Q: The target is riboflavin kinase from Desulfurococcaceae, possibly one domain of it, and the binder is a minibinder of 89 residues.
Target: MYLVLRGEVVEGFGVGAKYVTMPSYNILLTELLDGVPYPGTLNIRINSTYEELVKNCTPSNIKSIVVGGEERGGFYYWFGEILGKENLWVLVTRPHLSKHEPDIIEVLAEENLREKLSLRNGSEITLKIYCGELTSSRK
Starting binder: MDDRSISVEDLFRILYRLLEKARRRIEDIGSRGSEKLRELYRRLFREYERVMRRLEDGDDSDDRRMARYLDALGRLWQELVREIKRIFR

The two are predicted to dock like this:
């Protein structure tokens, strides 16, 4: 099962690269993506909220990551594709401790998506996201 | 993985799977790969095995020590990934 949604590229807080490169997150995200993520996230404003997205399209849920007795924030995630001339495999995430407004989701991939797709703030993208738990195989 | 926390032990298991995938990719690259790439992989795998032996042989189940081991291995992993990307860029 899947949803197709449109979203607008927006400026983030600039912390995505640090989050993605932390060893605990990097190792986990590499496994989920089936590829080493580009150190950064693409922030997308959707026309609803992540809570509504969770209700309408069941995500996978990492509750937290516990390292050194310290609990680090987890995230919802969906496997997905950015649709276009060539579909690009992505991981769509919403961190549980995100400080973004509820209509923002974060997209990560092996490639630098802004460069690969010539995106800038205000660009529209179309996402196909897979609902329910899927394997990490690319198809 | 639904509705659960990820432990440091889970991360070590994931890292092992990532190392297996990296080994196969390095083999597939063959002569196109650099000696630096192969040395980084060998160093990382040796350190991974050393850490695993320490965790299995001793009372060294302290979460903070495991976290430090994970951080060190993670940095070596990122060095390896950078070398892979440099070769394919």
């Amino acid at each position: 099962m899947y949803l197709v949604l449109r979203g607008e590229v927006v400026e983030g807080f600039g912390v995505g690269a640090k989050y993605v490169t932390m060893p605990s997150y990097n190792i986990l995200l590499t496994e989920l993506l089936d590829g080493v993520p580009y150190p950064g996230t693409l922030n997308i404003r959707i026309n609803s909220t992540y809570e509504e997205l969770v209700k309408n399209c069941t995500p996978s849920n990492i509750k937290s990551i516990v390292v050194g007795g310290e609990e680090r924030g987890g995230f919802y995630y969906w496997f997905g594709e950015i649709l276009g001339k060539e579909n690009l495999w992505v991981l769509v995430t919403r961190p549980h401790l995100s400080k973004h407004e509820p209509d923002i989701i974060e997209v990560l991939a092996e490639e630098n998506l802004r460069e690969k797709l010539s995106l800038r703030n205000g660009s529209e993208i179309t996402l196909k996201i897979y609902c329910g738990e899927l394997t990490s195989s690319r198809k | 993985m639904d509705d659960r926390s990820i432990s440091v032990e889970d991360l070590f298991r994931i890292l092992y799977r990532l190392l297996e995938k990296a080994r196969r990719r390095i083999e597939d690259i063959g002569s196109r790969g650099s000696e630096k790439l192969r040395e980084l992989y060998r160093r990382l795998f040796r350190e991974y095995e050393r850490v695993m032996r320490r965790l299995e042989d001793g009372d060294d189940s302290d979460d903070r020590r495991m976290a430090r081991y994970l951080d060190a291995l993670g940095r070596l992993w990122q060095e390896l990934v950078r070398e892979i990307k440099r070769i394919f860029r």
How does the starting design sit?

A: Every structure and outcome discussed here is computed by a prediction model, not measured, and real binding may differ. In the model, the binder's first strand runs beside the target strand holding Asn61 to Val67, joined by backbone hydrogen bonds from Asp3, Arg4, Ile6 and Val8. Its first and third helices rest on the target helix from Thr21 to Glu31. Leu11, Ile14, Leu15, Leu18 and Leu70 supply nonpolar contacts there, while Arg17 and Lys21 form salt bridges with the target's Glu31.

Q: The first edit is Lys85Arg, late in the third helix. What happens?

A: Lys85 only grazes the target's Val36, Pro37 and Glu110. By the model, the edited design is about as likely to bind, so the starting design remains the running best. Arg85 now hydrogen-bonds to the backbone of Val36 and Pro37. Both side chains are long and positively charged, which may be why little changes.

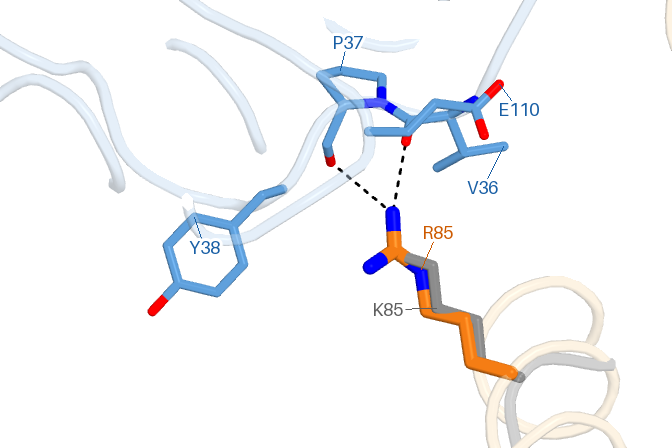
Lys85Arg near the target's Val36, Pro37, Tyr38 and Glu110, with the old side chain gray, the new one orange and the target's residues blue. In every panel, a dashed line is a polar contact in that particular model; the discussion ignores those that don't recur across predictions.

Q: Next, Asp2Glu + Asp71Tyr, one edit in the N-terminal loop and one in the third helix?

A: Asp2 sits near Glu133, a like charge, and Asp71 lightly touches Pro23. The pair leaves the design about as likely to bind, by the model, and it isn't kept. Tyr71 does gain packing on Pro23 and a hydrogen bond to the target's Arg72, while Glu2 makes only slight contact with Asn61. The contacts don't explain why these gains bring no predicted benefit.

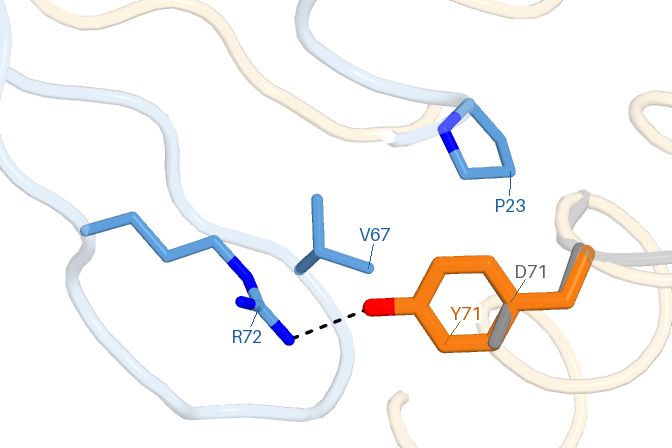
Asp71Tyr beside the target's Pro23, Val67 and Arg72.

Q: And Asp2Glu + Leu70Pro?

A: Leu70, in the third helix, packs against Ser24, Ile27 and Val67. With both edits the design is far less likely to bind, by the model, and the running best stands. Pro70 keeps only a slight touch on Ser24, and Leu15 loses Ile27. Proline lacks the backbone hydrogen that helices use, so it probably disturbs this one. Asp2Glu did no predicted harm in the previous pair, which points to the proline without proving it.

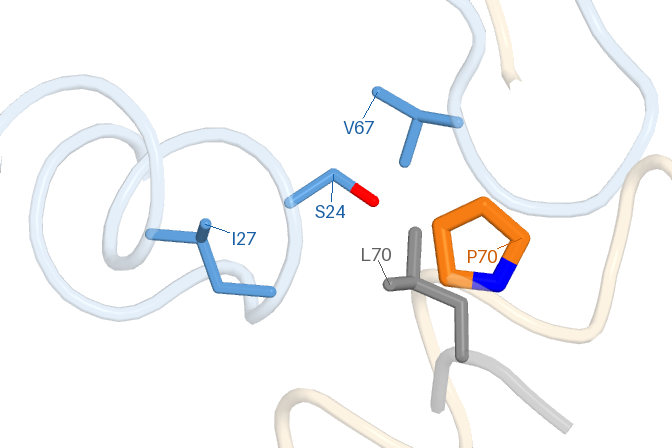
Leu70Pro facing the target's Ser24, Ile27 and Val67.

Q: What about Asp2Asn + Leu15Pro?

A: Leu15, in the first helix, packs on Ile27; Asp2 is still the acid near Glu133. This design too is far less likely to bind, by the model, and is dropped. The model can't place it on the target with any confidence, so there are no new contacts to read. A proline within a helix is again the likelier cause, though the two edits aren't separated.

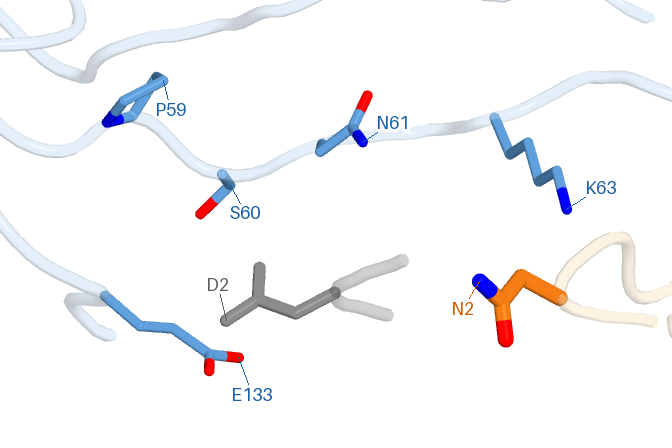
Asp2Asn laid onto the earlier design's pose, near the target's Pro59, Ser60, Asn61, Lys63 and Glu133.

Q: Now a single edit, Ile14Met, in the first helix?

A: Ile14 packs on Ile27 and Glu31. The edited design is about as likely to bind, by the model, so nothing is carried forward. Met14 rests on Leu28 and Glu31 instead. One nonpolar side chain replaces another, which probably accounts for the small effect.

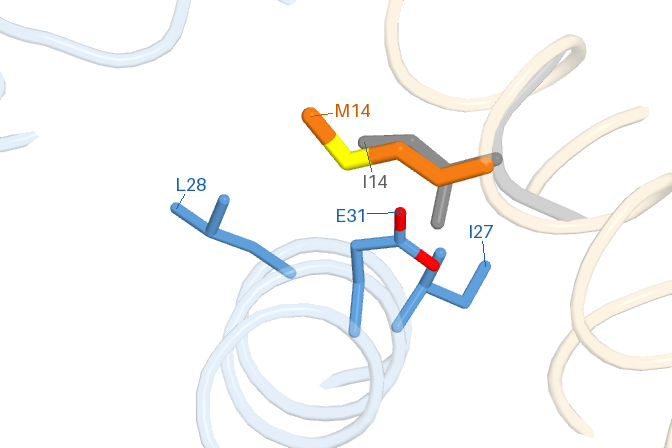
Ile14Met by the target's Ile27, Leu28 and Glu31.

Q: Ser5Thr + Leu70Phe?

A: Ser5, on the binder's strand, hydrogen-bonds to Ser64 and packs on it; Leu70 covers Ser24, Ile27 and Val67. By the model, this design is more likely to bind, and both edits join the running best. Phe70 packs on Pro23, Ser24 and Ile27, while Thr5 makes only slight contacts. The larger aromatic side chain may suit this nonpolar patch, but no variant tells us which edit deserves the credit.

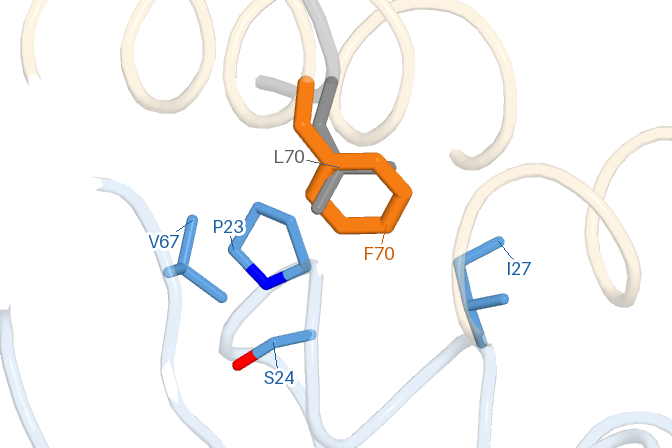
Leu70Phe against the target's Pro23, Ser24, Ile27 and Val67.

Q: On that running best, what does Leu18Lys do?

A: Leu18, in the first helix, packs on Ile27 and Thr30. The edit makes the design far less likely to bind, by the model, and it is rejected. Lys18 does form salt bridges with the target's Glu31 and Asp34, yet its packing on Ile27 is gone. The new charge pairs apparently don't repay the loss of a nonpolar side chain here.

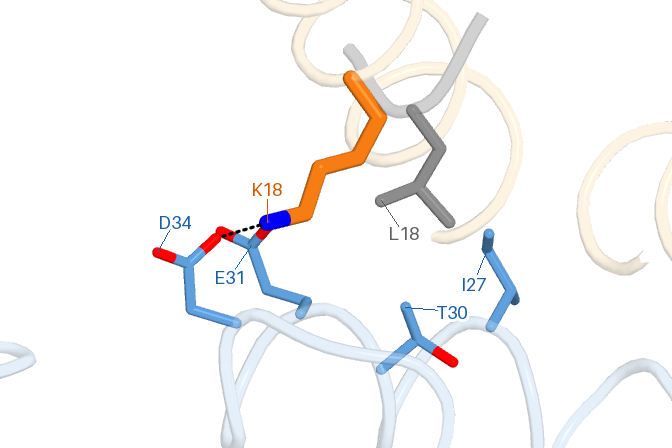
Leu18Lys near the target's Ile27, Thr30, Glu31 and Asp34.

Q: Val8Glu, at the start of the first helix?

A: Val8 shares a backbone hydrogen bond with Val66. With glutamate the design is less likely to bind, by the model, and the running best is unchanged. That backbone bond survives, and Glu8 adds a hydrogen bond to the backbone of Gly68. A charged side chain beside valines is a plausible drawback, though the contacts at this position don't show a clear loss.

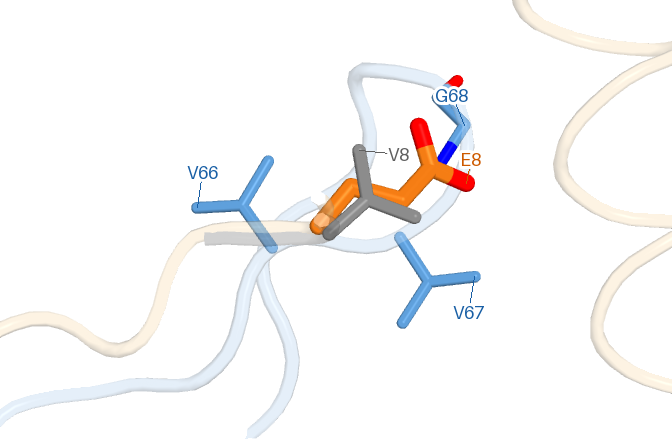
Val8Glu beside the target's Val66, Val67 and Gly68.

Q: Asp3Asn + Ser7Asn?

A: Asp3 hydrogen-bonds to Asn61 and packs on it, while Ser7 only brushes Val66. The pair is about as likely to bind, by the model, and isn't carried forward. Asn3 keeps the hydrogen bond to Asn61, and Asn7 still just brushes Val66. Asparagine is close to aspartate in size and also polar, which fits the small effect.

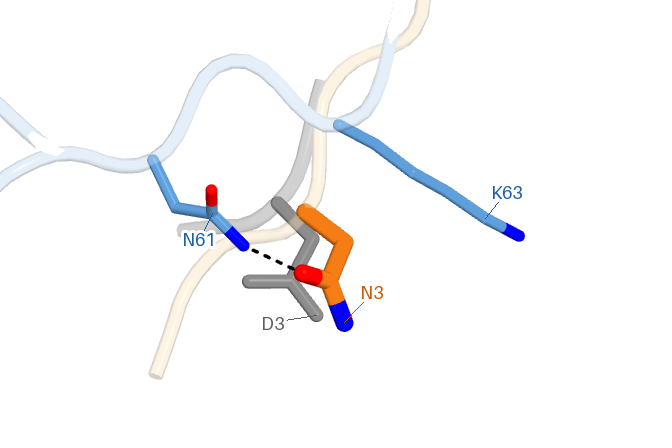
Asp3Asn near the target's Asn61 and Lys63.

Q: Arg17Glu + Lys85Arg, which reverses a charge in the first helix and brings back an earlier edit?

A: Arg17 has a salt bridge with Glu31, and Lys85 lies loosely by Val36, Pro37 and Glu110. Together the edits make the design more likely to bind, by the model, and both are kept. Glu17 now sits near Glu31, a like charge, but Lys21 bridges to Glu31 and Arg85 packs on Pro39. Lys85Arg alone made little difference on the starting design, but that was a different background, so the credit stays shared. The contacts don't fully explain the gain.

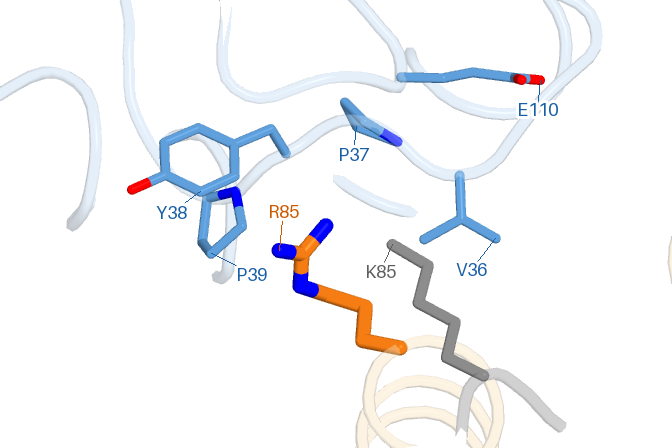
Lys85Arg near the target's Val36, Pro37, Tyr38, Pro39 and Glu110.

Q: Trp77Phe, in the third helix?

A: Trp77 hydrogen-bonds to Asn26 and packs on Ile27 and Thr30. By the model, the phenylalanine version is less likely to bind, so tryptophan stays. Phe77 holds on to Ile27 but loses Asn26 and Thr30. It is smaller and has no polar group on its ring, which probably matters here.

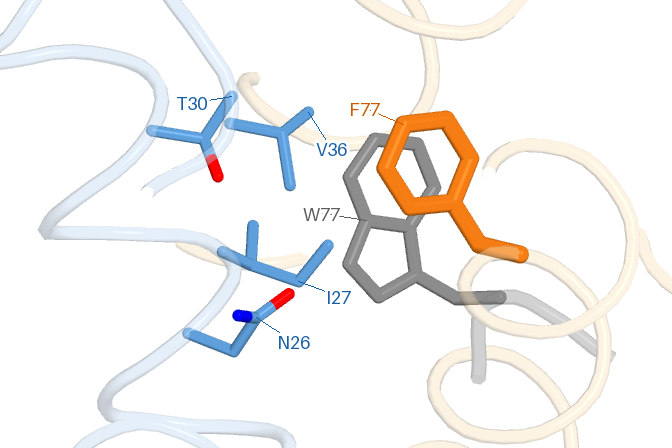
Trp77Phe facing the target's Asn26, Ile27, Thr30 and Val36.

Q: Gln78Met, the next residue along?

A: Gln78 hydrogen-bonds to the backbone of Thr21 and packs on Pro23. This single edit leaves the design more likely to bind, by the model, and it becomes part of the running best. Met78 gives up the hydrogen bond but packs on Thr21, Pro23 and Asn26. A flexible nonpolar side chain seems to suit this spot better than a polar one.

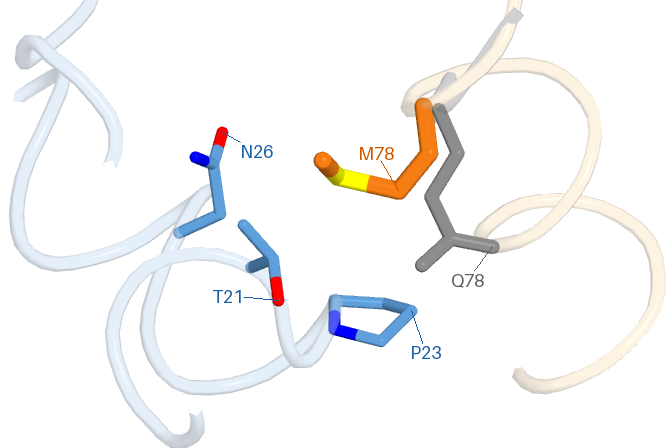
Gln78Met against the target's Thr21, Pro23 and Asn26.

Q: Trp77Tyr, on this latest running best?

A: Trp77 still has its hydrogen bond to Asn26 and its packing on Ile27 and Thr30. With tyrosine the design is far less likely to bind, by the model, and the edit is discarded. Tyr77 keeps only Ile27, and Met78 loses Pro23. Being aromatic is evidently not enough; the size of tryptophan and its bond to Asn26 are the likely difference.

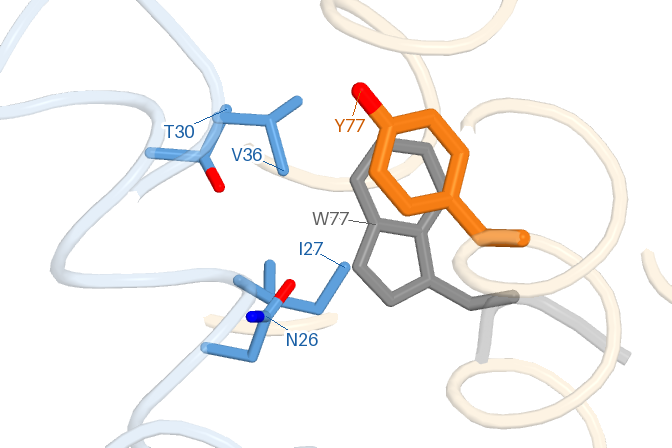
Trp77Tyr by the target's Asn26, Ile27, Thr30 and Val36.

Q: Asp3Glu + Ile14Val?

A: Asp3 bonds to Asn61, and Ile14 packs on Ile27 and Glu31. The design is about as likely to bind, by the model, and the running best holds. Glu3 packs on Asn61 and Lys63 without the hydrogen bond, while Val14 keeps both of isoleucine's contacts. Both replacements preserve the character of the original, charged in one case and nonpolar in the other.

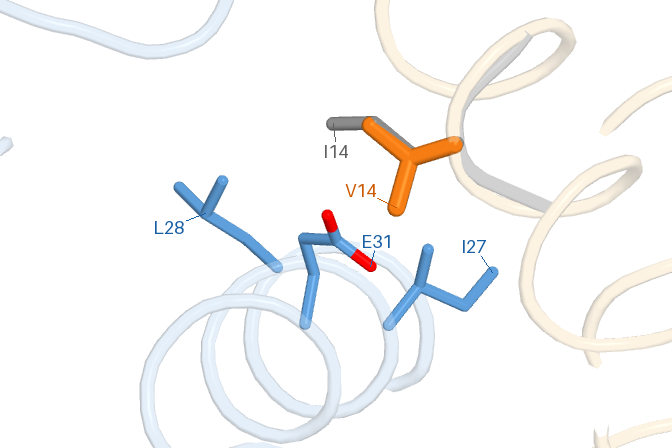
Ile14Val near the target's Ile27, Leu28 and Glu31.

Q: Arg4Leu + Ala67Glu?

A: Arg4 makes backbone hydrogen bonds with Asn61 and Lys63, and Ala67 lightly touches Val67 and Gly68. The outcome is level: about as likely to bind, by the model, with neither edit kept. Leu4 retains the backbone bonds and adds packing on Ile62; Glu67 touches the same two residues as before. Since those bonds come from the backbone, the side chain at position 4 may matter less.

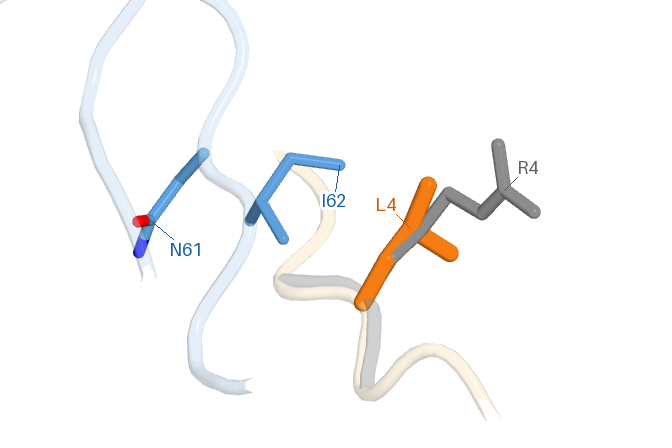
Arg4Leu beside the target's Asn61 and Ile62.

Q: Asp63Thr + Phe70His, both in the third helix?

A: Asp63 packs on Gly68, and Phe70 on Pro23, Ser24, Ile27 and Val67. By the model, the pair is about as likely to bind, so the running best stays put. Thr63 still packs on Gly68, while His70 keeps Ser24 and Val67 but not Pro23 or Ile27. Histidine is also aromatic, which may soften the change.

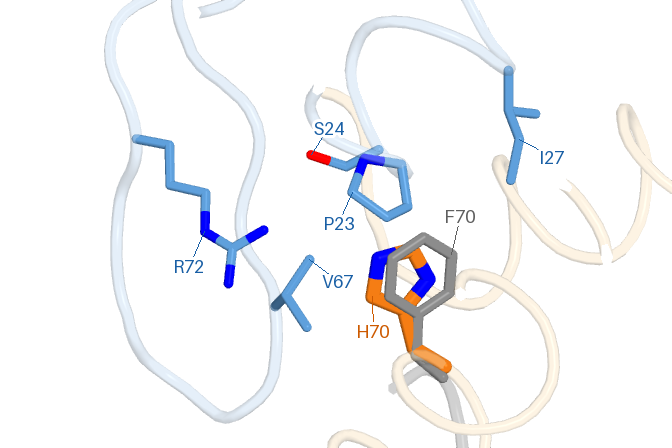
Phe70His near the target's Pro23, Ser24, Ile27, Val67 and Arg72.

Q: So which design finishes as the best, and what does it carry?

A: It is the one with Ser5Thr, Leu70Phe, Arg17Glu, Lys85Arg and Gln78Met, and it is far more likely to bind than the starting design, by the model.
Final binder: MDDRTISVEDLFRILYELLEKARRRIEDIGSRGSEKLRELYRRLFREYERVMRRLEDGDDSDDRRMARYFDALGRLWMELVREIRRIFR

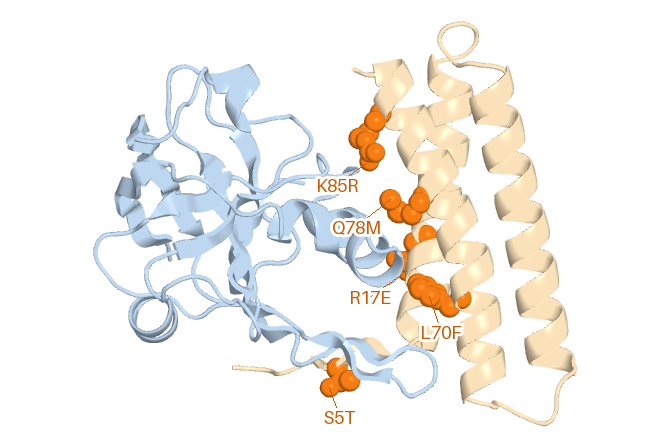
The whole final complex, with the target pale blue, the binder pale orange and the side chains that differ from the start shown as orange spheres.

Q: What does this target want from a binder?

A: The predictions favor a nonpolar surface against the target helix from Thr21 to Glu31. Trp77 is the most demanding position tested: both smaller aromatics lose ground. Leu18 should stay nonpolar, since lysine fails despite its salt bridges, and methionine suits position 78. Position 14 accepts isoleucine, methionine or valine. At position 70 phenylalanine came in with a gain, but shared it with Ser5Thr, and histidine did about as well alongside Asp63Thr.

Along the target strand, backbone pairing from Arg4, Ile6 and Val8 carries the contact. Side chains at positions 3 and 4 look tolerant, whereas glutamate at position 8 is best avoided. So is proline at positions 15 and 70 within the helices, although each was tried only alongside another edit. Lys21 offers the target's Glu31 and Asp34 a positive partner, but was never varied. The benefit of Arg17Glu with Lys85Arg belongs to the pair, and is no general case for placing an acid near Glu31.